# Mutating a minibinder against indole-3-glycerol-phosphate synthase

The target is indole-3-glycerol-phosphate synthase from Candidatus Roizmanbacteria, or possibly one domain of it.

Target sequence: MSILEEIIKNKQKELKPSKKRQFVKAITHPRTGDVGLIAEIKKKSPSVCDLAGDQDLVSKAIEYEEACADAISVVTDRKYFGGSLELFKDIRKVTSLPMLMKDFIIHPYQVMQAESAGADALLIIAALHKHFHPDLLSTLATSSLTPVIEVATFEELSLPFVQGAEIIGVNARNLNTFQIDIDRACSIIKKISKEKTVIAFSGVKSRRDIERFKAAGAKAVLVGELLMKEKDVASVIHSLKHEN

Starting binder sequence: SKEELFEEMEEILEEIYEAREDEFDEEIFKELLKDFRKLFEKAKDNPEVSEEDIYDAFKLFMLILFF

Modelled complex:
């Protein structure tokens, strides 16, 4: 074997996606209960300006892990949501859970940023598809990141990159009425192929909502605002993850 | 028309703000609304911007509000 062949073979090994925390396994084989729970950290939003208050968000991630969340989601948009890549990295340091980066991803550089920050999964919003850089999806496909593709409509299920996706998040908020519509979300979930992993986004206020999403085919739920507002996160997560 | 569509959308955004005034980040909401109005000013006389394009932009504003 020549030195050049050895160099090329070694570079191929260095460029392979490393084994990461298995995001899909974590949310489909929950630590407790009967549903995967992704606990979201979001400092604020345009619609809820003081969501986190004075809370230490790194400590909040520890609380979520101790309460048996299966993954942590962190909103990293700085201007409108008060997040950051620095916050994501700080949380990465204190948890062994898989982490989902939630942001408005449109450019390959953001894929590289997410990998550098230690993300295991990256949100891709189907509603933004007309704004994607031409190399976004190909860069993501060769990355170490698990794509989580968010859809909000039946029409978005027809997009080629959605049809090819392993993991689909279904947003229960209707983008035309601003209302949560669990029945509509469940109808979308039922159209998704059974071999795919489905996450329900938005709309979880109680165990009953989770039972509706599970009956439609969801394996996991993402919960943010409900948990950010609660002092007893362990009790809330337990009640969401268990039949009663 | 484009003008009618924008008026309906702006009314919806204002109703959402009024219903949730105590929870909304007032400065960020006003900045978003201003950006939406600027988008309309660029689009209203541009034949390359369809009513569907305006509707898609509204979906993105709603996405940002409730992300």
């Amino acid at each position: 074997m020549s030195i050049l062949e050895e160099i090329i073979k070694n570079k191929q090994k260095e460029l392979k996606p490393s084994k990461k925390r298995q995001f899909v396994k974590a949310i489909t084989h929950p630590r407790t209960g009967d549903v995967g729970l992704i606990a979201e950290i979001k400092k604020k939003s345009p619609s809820v300006c003081d969501l986190a208050g004075d809370q230490d968000l790194v400590s909040k991630a520890i609380e979520y892990e101790e309460a048996c969340a299966d993954a942590i989601s962190v909103v990293t948009d700085r201007k409108y949501f008060g997040g950051s890549l620095e916050l994501f990295k700080d949380i990465r340091k204190v948890t062994s859970l898989p982490m989902l980066m939630k942001d408005f991803i449109i450019h390959p550089y953001q894929v590289m940023q997410a990998e550098s920050a230690g993300a295991d999964a990256l949100l891709i919003i189907a509603a933004l598809h007309k704004h994607f850089h031409p190399d976004l999806l190909s860069t993501l496909a060769t990355s170490s990141l698990t794509p989580v593709i968010e859809v909000a409509t039946f029409e978005e299920l027809s997009l080629p990159f959605v049809q090819g996706a392993e993991i689909i998040g279904v947003n229960a908020r209707n983008l035309n009425t601003f209302q949560i519509d669990i029945d509509r979300a469940c109808s979308i979930i039922k159209k998704i192929s059974k071999e795919k992993t489905v996450i329900a986004f938005s709309g979880v206020k109680s165990r009953r909502d989770i039972e509706r999403f599970k009956a439609a085919g969801a394996k996991a739920v993402l919960v943010g605002e409900l948990l950010m507002k609660e002092k007893d996160v362990a009790s809330v997560i337990h009640s969401l993850k268990h039949e009663n | 028309s484009k003008e009618e569509l924008f008026e309906e959308m702006e009314e919806i955004l204002e109703e959402i703000y009024e219903a949730r005034e105590d929870e909304f980040d007032e400065e960020i909401f006003k900045e978003l609304l201003k950006d939406f109005r600027k988008l309309f000013e660029k689009a209203k006389d541009n034949p390359e911007v369809s009513e569907e394009d305006i509707y898609d932009a509204f979906k993105l504003f709603m996405l940002i509000l409730f992300f």

All structures and binding effects described here are computed predictions, not experimental observations.

## 1. Phe67→His

The Phe67→His variant should bind the target less tightly than the starting design.

Phe67 is the binder's last residue, just past helix 3. Its backbone hydrogen bonds to the target's Lys42, and it nestles among the target's Val75, Phe81, Lys102, Asp103, Phe104, Leu123 and Ile125. With histidine, the binder cannot be placed reliably, so there are no new contacts to compare. A smaller, more polar ring probably suits this largely hydrophobic pocket poorly. Phe67 stays.

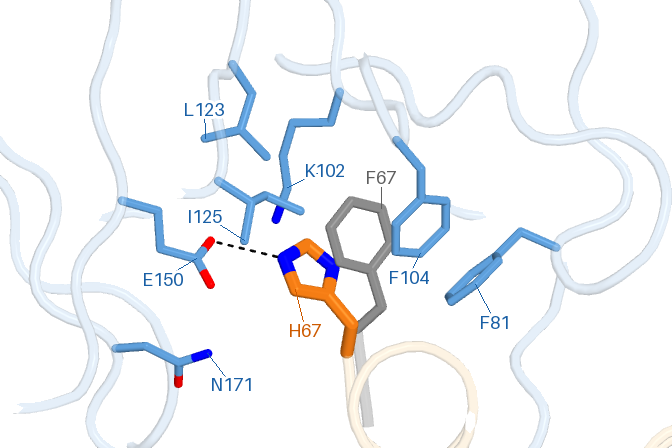
Phe67→His near the target's Phe81, Phe104, Leu123 and Ile125, with the old side chain in gray, the new one in orange and target residues in blue. Dashes in these pictures mark polar contacts in a single prediction; the text goes by what most predictions agree on, which may be fewer bonds.

## 2. Asp25→Asn

With Asp25→Asn, predicted binding improves on the starting design.

In the loop before binder helix 2, Asp25 forms a salt bridge with the target's Lys44 and touches its Cys49. Neutral asparagine gives up both, but keeps a backbone hydrogen bond to the target's Pro46 and now also rests against that proline. Nearby, the binder's Ile28 reaches the target's Lys44, and its Asp35 gains a salt bridge with the target's Lys79. A better seating of helix 2 may outweigh the lost charge pair. Asn25 is carried forward.

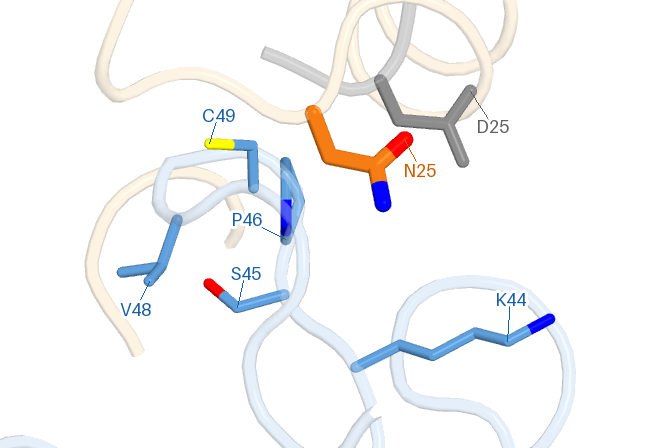
Asp25→Asn beside the target's Lys44, Pro46 and Cys49.

## 3. Asp35→Glu

If Asp35→Glu goes ahead, the best design so far is expected to remain the better binder by a wide margin.

From binder helix 2, Asp35 makes a salt bridge with the target's Lys79 and a hydrogen bond to its Tyr80. Glutamate has the same charge but holds no lasting contact, and the binder's Asn25 and Ile28 also lose their hold on the target's Pro46 and Lys44, respectively. One extra methylene probably puts the carboxylate out of register, showing how much a chemically conservative mutation can matter. Asp35 stays.

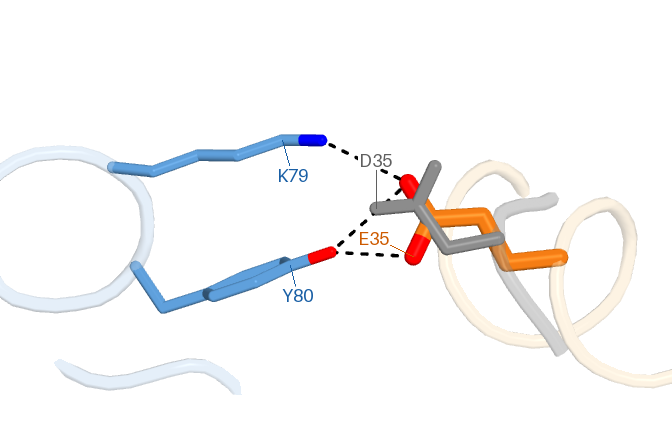
Asp35→Glu with the target's Lys79 and Tyr80.

## 4. Asn25→Arg, Glu31→Gln and Phe66→Leu

Together, Asn25→Arg, Glu31→Gln and Phe66→Leu severely compromise predicted affinity relative to the best design so far.

The original binder residues touch separate patches of the target: Asn25 meets Pro46, Glu31 in helix 2 meets Lys79, and Phe66 in helix 3 meets Ser47 and Arg173. The variant has no dependable modelled position on the target. Arginine might be repelled by the target's Lys44, and leucine offers less surface than phenylalanine, but no single mutation can be blamed. None is kept.

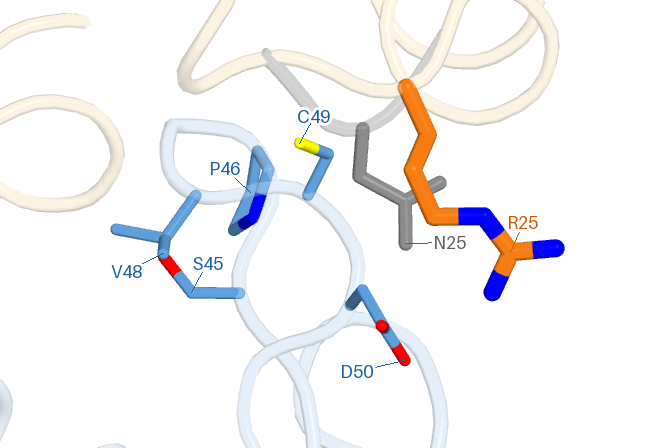
Asn25→Arg, with the variant laid onto the earlier design's pose, near the target's Ser45, Pro46 and Cys49.

## 5. Glu31→Gln, Leu32→Tyr and Tyr55→Lys

The variant with Glu31→Gln, Leu32→Tyr and Tyr55→Lys is compared with the best design so far, and its predicted binding is worse.

In binder helix 2, Gln31 only grazes the target's Lys79, where glutamate lay against it. Leu32 touched the target's Pro46 and Tyr80, whereas the bulkier Tyr32 keeps only Tyr80. In binder helix 3, Lys55 loses tyrosine's hydrogen bond to the target's Asn176. The binder's Asn25 also lets go of the target's Pro46, although its Phe24 gains contact there. These losses plausibly add up, but their shares are unknown. All three mutations are dropped.

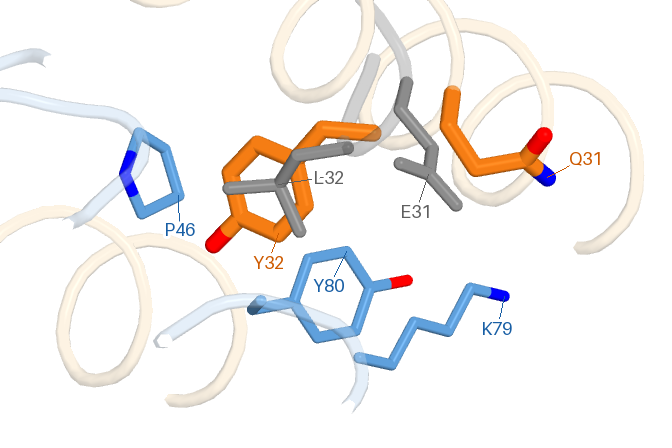
Leu32→Tyr and Glu31→Gln with the target's Pro46, Lys79 and Tyr80.

## 6. Ile12→Arg, Phe40→Leu and Phe67→Asn

The variant combining Ile12→Arg, Phe40→Leu and Phe67→Asn should bind less tightly than the best design so far.

In binder helix 1, Arg12 makes fuller contact with the target's Phe178 than isoleucine did. Position 40, in binder helix 2, stays out of the interface. Asn67 keeps the backbone hydrogen bond to the target's Lys42, but of the pocket's lining it touches only Phe81. The underfilled pocket is the likeliest cause, in line with the histidine result, though this design does not isolate it. Nothing is carried forward.

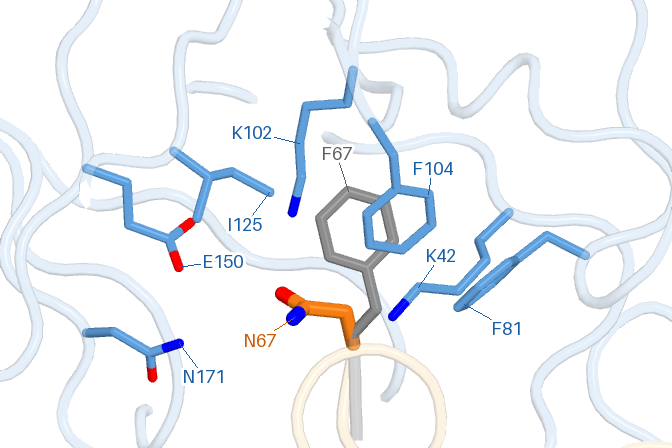
Phe67→Asn with the target's Lys42, Phe81, Phe104 and Ile125.

## 7. Glu31→Leu

For Glu31→Leu, modelled binding improves relative to the best design so far.

The binder's Glu31 formed a salt bridge with the target's Lys79 in the starting design, but now simply lies against it, while the binder's Asp35 pairs with the charge. Leucine touches both Lys79 and the neighbouring Tyr80, and the binder's Ile28 gains contact with the target's Ser45. Lysine's hydrocarbon stem and tyrosine's ring offer a nonpolar surface, which probably suits leucine better than a polar side chain. Leu31 is kept.

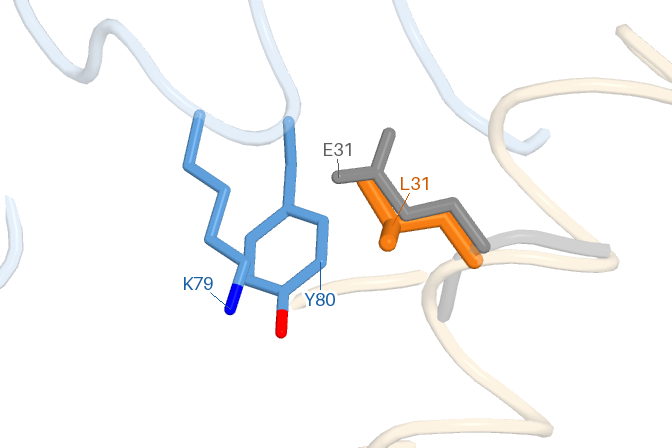
Glu31→Leu beside the target's Lys79 and Tyr80.

## 8. Phe66→Glu

If Phe66→Glu is adopted, the best design so far is predicted to remain the stronger binder.

At the end of binder helix 3, Phe66 rests against the target's Ser47 and Arg173. Glutamate loses Ser47, keeps Arg173, touches the target's Leu175 and Phe178, and hydrogen bonds to its Asn171 and Ser202. It also brings a negative charge close to the target's Glu150. That repulsion, the cost of stripping water from a carboxylate and the loss of the ring may outweigh the added contacts. Phe66 stays.

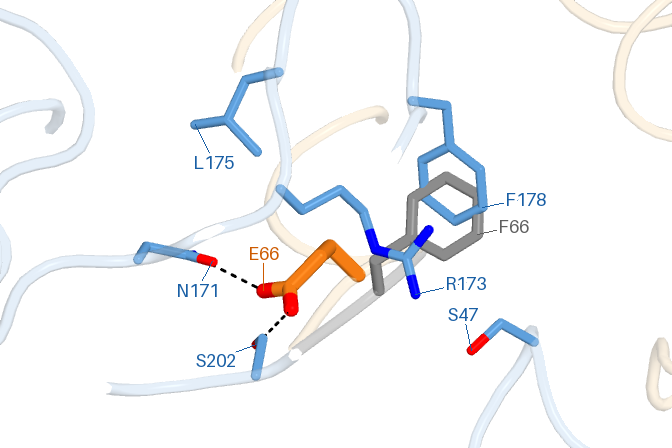
Phe66→Glu among the target's Ser47, Asn171, Arg173, Phe178 and Ser202.

## 9. Phe24→Val, Leu60→Val and Phe66→Ser

The combination of Phe24→Val, Leu60→Val and Phe66→Ser lowers predicted affinity compared with the best design so far.

The two valines change little: binder loop residue 24 still touches the target's Ser47, and residue 60 in helix 3 still just brushes its Leu128. Ser66 keeps the target's Arg173 but loses Ser47, although the binder's Arg20 gains a hydrogen bond to that serine's backbone. Removing the large ring at 66 is the main suspect, without being tested alone here. The set is discarded.

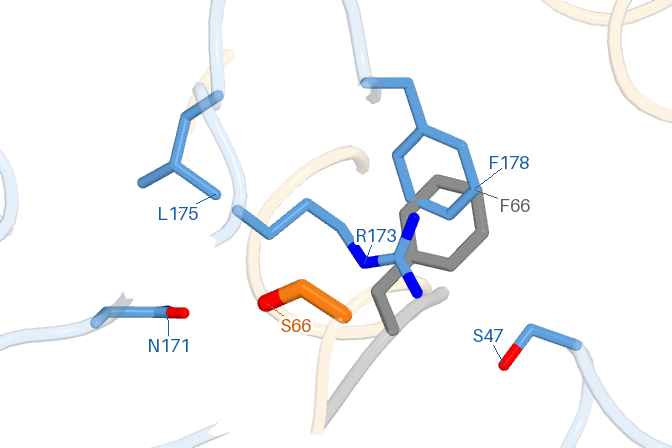
Phe66→Ser near the target's Ser47, Arg173 and Phe178.

## 10. Phe24→Val, Ile28→Leu and Ser50→Thr

Set against the best design so far, the variant with Phe24→Val, Ile28→Leu and Ser50→Thr is predicted to bind better.

The binder's Val24 keeps its contact with the target's Ser47. Leu28, in helix 2, touches the same target residues as isoleucine: Lys44, Ser45, Pro46 and Tyr80. Binder loop position 50 remains outside the interface. An unfavourable approach between the binder's Arg20 and the target's Arg173 disappears, which may help, but the contacts do not otherwise explain the gain. Val24 can evidently belong to either a better or a worse design. All three are carried forward.

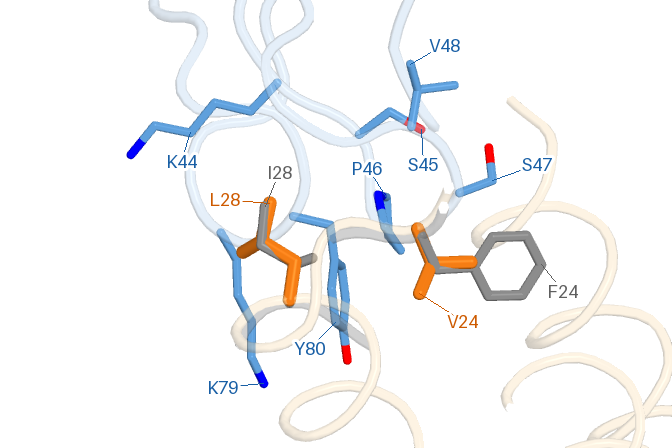
Ile28→Leu and Phe24→Val with the target's Lys44, Pro46, Ser47 and Tyr80.

## 11. Leu60→Val and Leu63→Thr

The variant with Leu60→Val and Leu63→Thr should bind more tightly than the best design so far.

Both positions lie in binder helix 3. Val60 settles against the target's Leu128, which leucine only skimmed, and Thr63 touches the target's Ile125 where leucine touched Leu175. The binder's Asp56 also gains contact with the target's Lys130, while its Ile64 loses the target's Phe81. Two shorter, β-branched side chains may let the helix sit more snugly. Val60 made no such contact in design 9, so its fit seems to depend on context. Both mutations are kept.

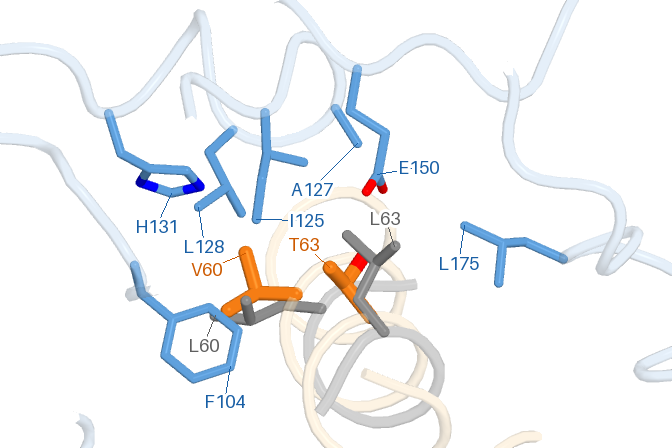
Leu63→Thr and Leu60→Val near the target's Ile125, Leu128 and Leu175.

## 12. Val49→Ala

With Val49→Ala, computed binding is about the same as for the best design so far.

Neither side chain at this binder loop position holds a contact with the target, which probably explains the tolerance. Elsewhere, the binder's Leu32 picks up the target's Pro46, and its Asp56 trades a salt bridge with the target's Lys130 for a hydrogen bond to His131. With no clear gain, Val49 stays.

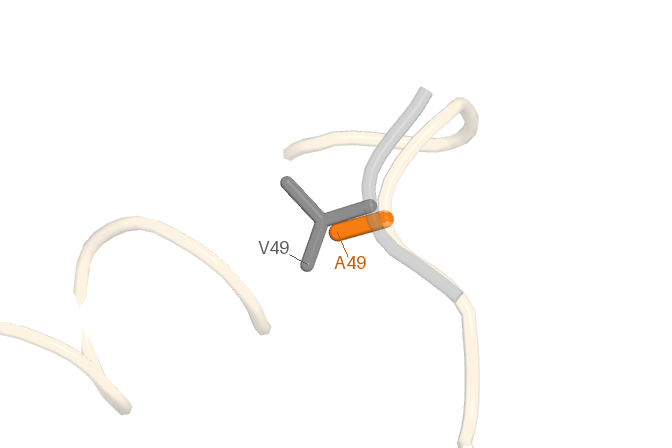
Val49→Ala, with no target residue close enough to be drawn.

## 13. Phe67→Gln

If Phe67→Gln is made, the best design so far should remain the better binder.

The binder's Gln67 keeps the backbone hydrogen bond to the target's Lys42, touches its Phe81, Phe104 and Ile125, and adds a hydrogen bond to its Glu150. It loses the target's Val75, Lys102, Asp103 and Leu123. As with histidine and asparagine, a smaller polar group seems unable to replace the phenyl ring, even when it finds a hydrogen bond partner. Phe67 stays.

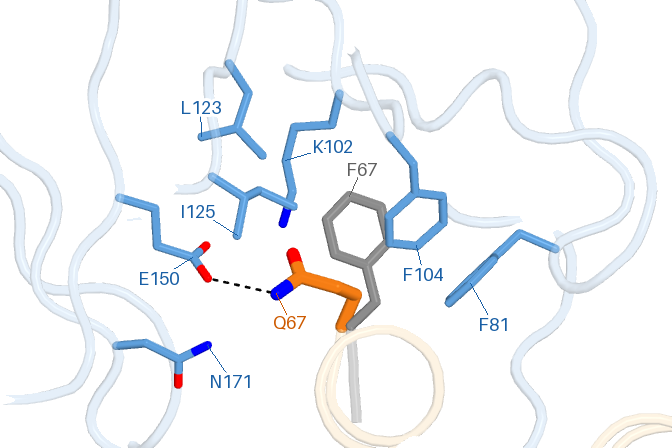
Phe67→Gln among the target's Phe81, Phe104, Ile125 and Glu150.

## 14. Arg20→Tyr and Phe66→Ser

The pair Arg20→Tyr and Phe66→Ser weakens predicted affinity relative to the best design so far.

In binder helix 1, Arg20 hydrogen bonds to the backbone of the target's Ser47, though it is again close to the like-charged Arg173. Tyr20 instead meets the target's Phe178 and hydrogen bonds to its Gln179. Ser66 keeps the target's Arg173 and hydrogen bonds to Asn171, but loses Ser47 and Phe178. The binder's Leu65 also loses contact with the target's Pro46 and Ser47. The two mutations cannot be separated, but a looser grip on this target loop is a plausible cause. Neither is kept.

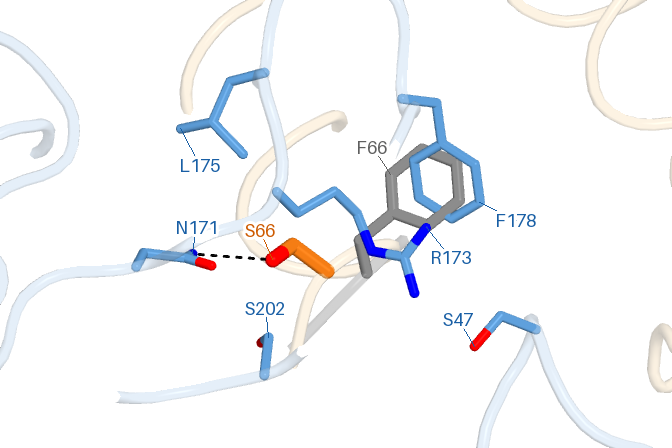
Phe66→Ser with the target's Ser47, Asn171, Arg173 and Phe178.

## 15. Asp22→Gly, Ile54→Ala and Tyr55→Arg

The variant with Asp22→Gly, Ile54→Ala and Tyr55→Arg is weighed against the best design so far, and its predicted binding is better.

Binder loop residue 22 only grazes the target's Cys49, before and after. In binder helix 3, position 54 makes no lasting contact, and Arg55 gives up tyrosine's faint touch on the target's Asn176. The binder's Asp56 switches from the target's Lys130 to His131, but that switch brought no gain in design 12. The contacts therefore leave this result unexplained. All three mutations are carried forward.

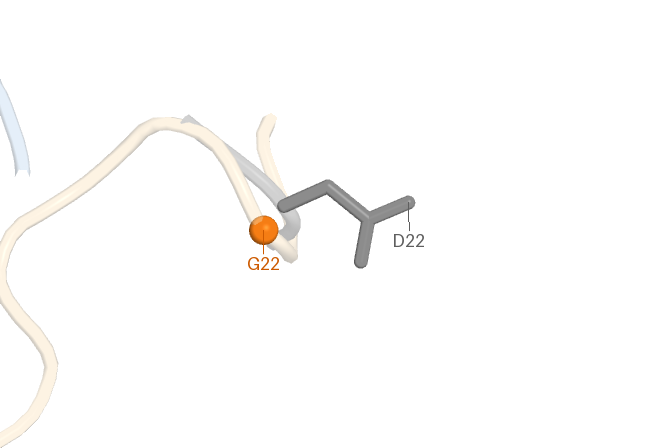
Asp22→Gly, with no target residue near enough to be shown.

## The best design overall

Design 15 is the best, and it is predicted to bind far better than the starting design, with a confidently modelled interface. It carries Asp22→Gly, Phe24→Val, Asp25→Asn, Ile28→Leu, Glu31→Leu, Ser50→Thr, Ile54→Ala, Tyr55→Arg, Leu60→Val and Leu63→Thr.

Final binder sequence: SKEELFEEMEEILEEIYEAREGEVNEELFKLLLKDFRKLFEKAKDNPEVTEEDARDAFKVFMTILFF

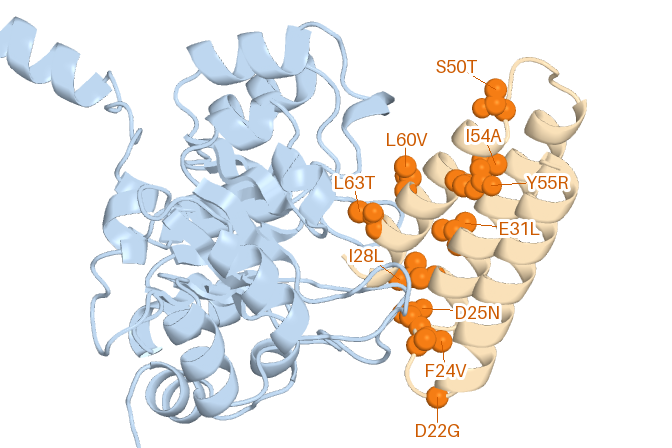
The whole final complex, with the target in pale blue, the binder in pale orange and side chains that differ from the start as orange spheres.

## What this target wants from a binder

The predictions favour two phenylalanines at the binder's C-terminus. Phe67 fills the pocket lined by the target's Val75, Phe81, Phe104, Leu123 and Ile125, while Phe66 lies against the target's Ser47, Arg173 and Phe178. Every design that replaces either ring fares worse, although other large hydrophobic residues are untested.

Along binder helix 2, the predictions favour leucine at 31 and a short aspartate at 35, both facing the target's Lys79 and Tyr80, with leucines at 28 and 32 completing the patch. Just before this helix, neutral Asn25 is preferred to aspartate beside the target's Pro46. On binder helix 3, compact Val60 and Thr63 are favoured as a pair against the target's Leu128 and Ile125. The binder's Ile12, Ile16 and Met62 also cover the target's Phe178, though their individual value is not established.

The predictions argue against small or polar replacements at binder positions 66 and 67, a negative charge near the target's Glu150, and lengthening the binder's Asp35 to glutamate. Here, a well-fitting nonpolar side chain is repeatedly favoured over an extra hydrogen bond.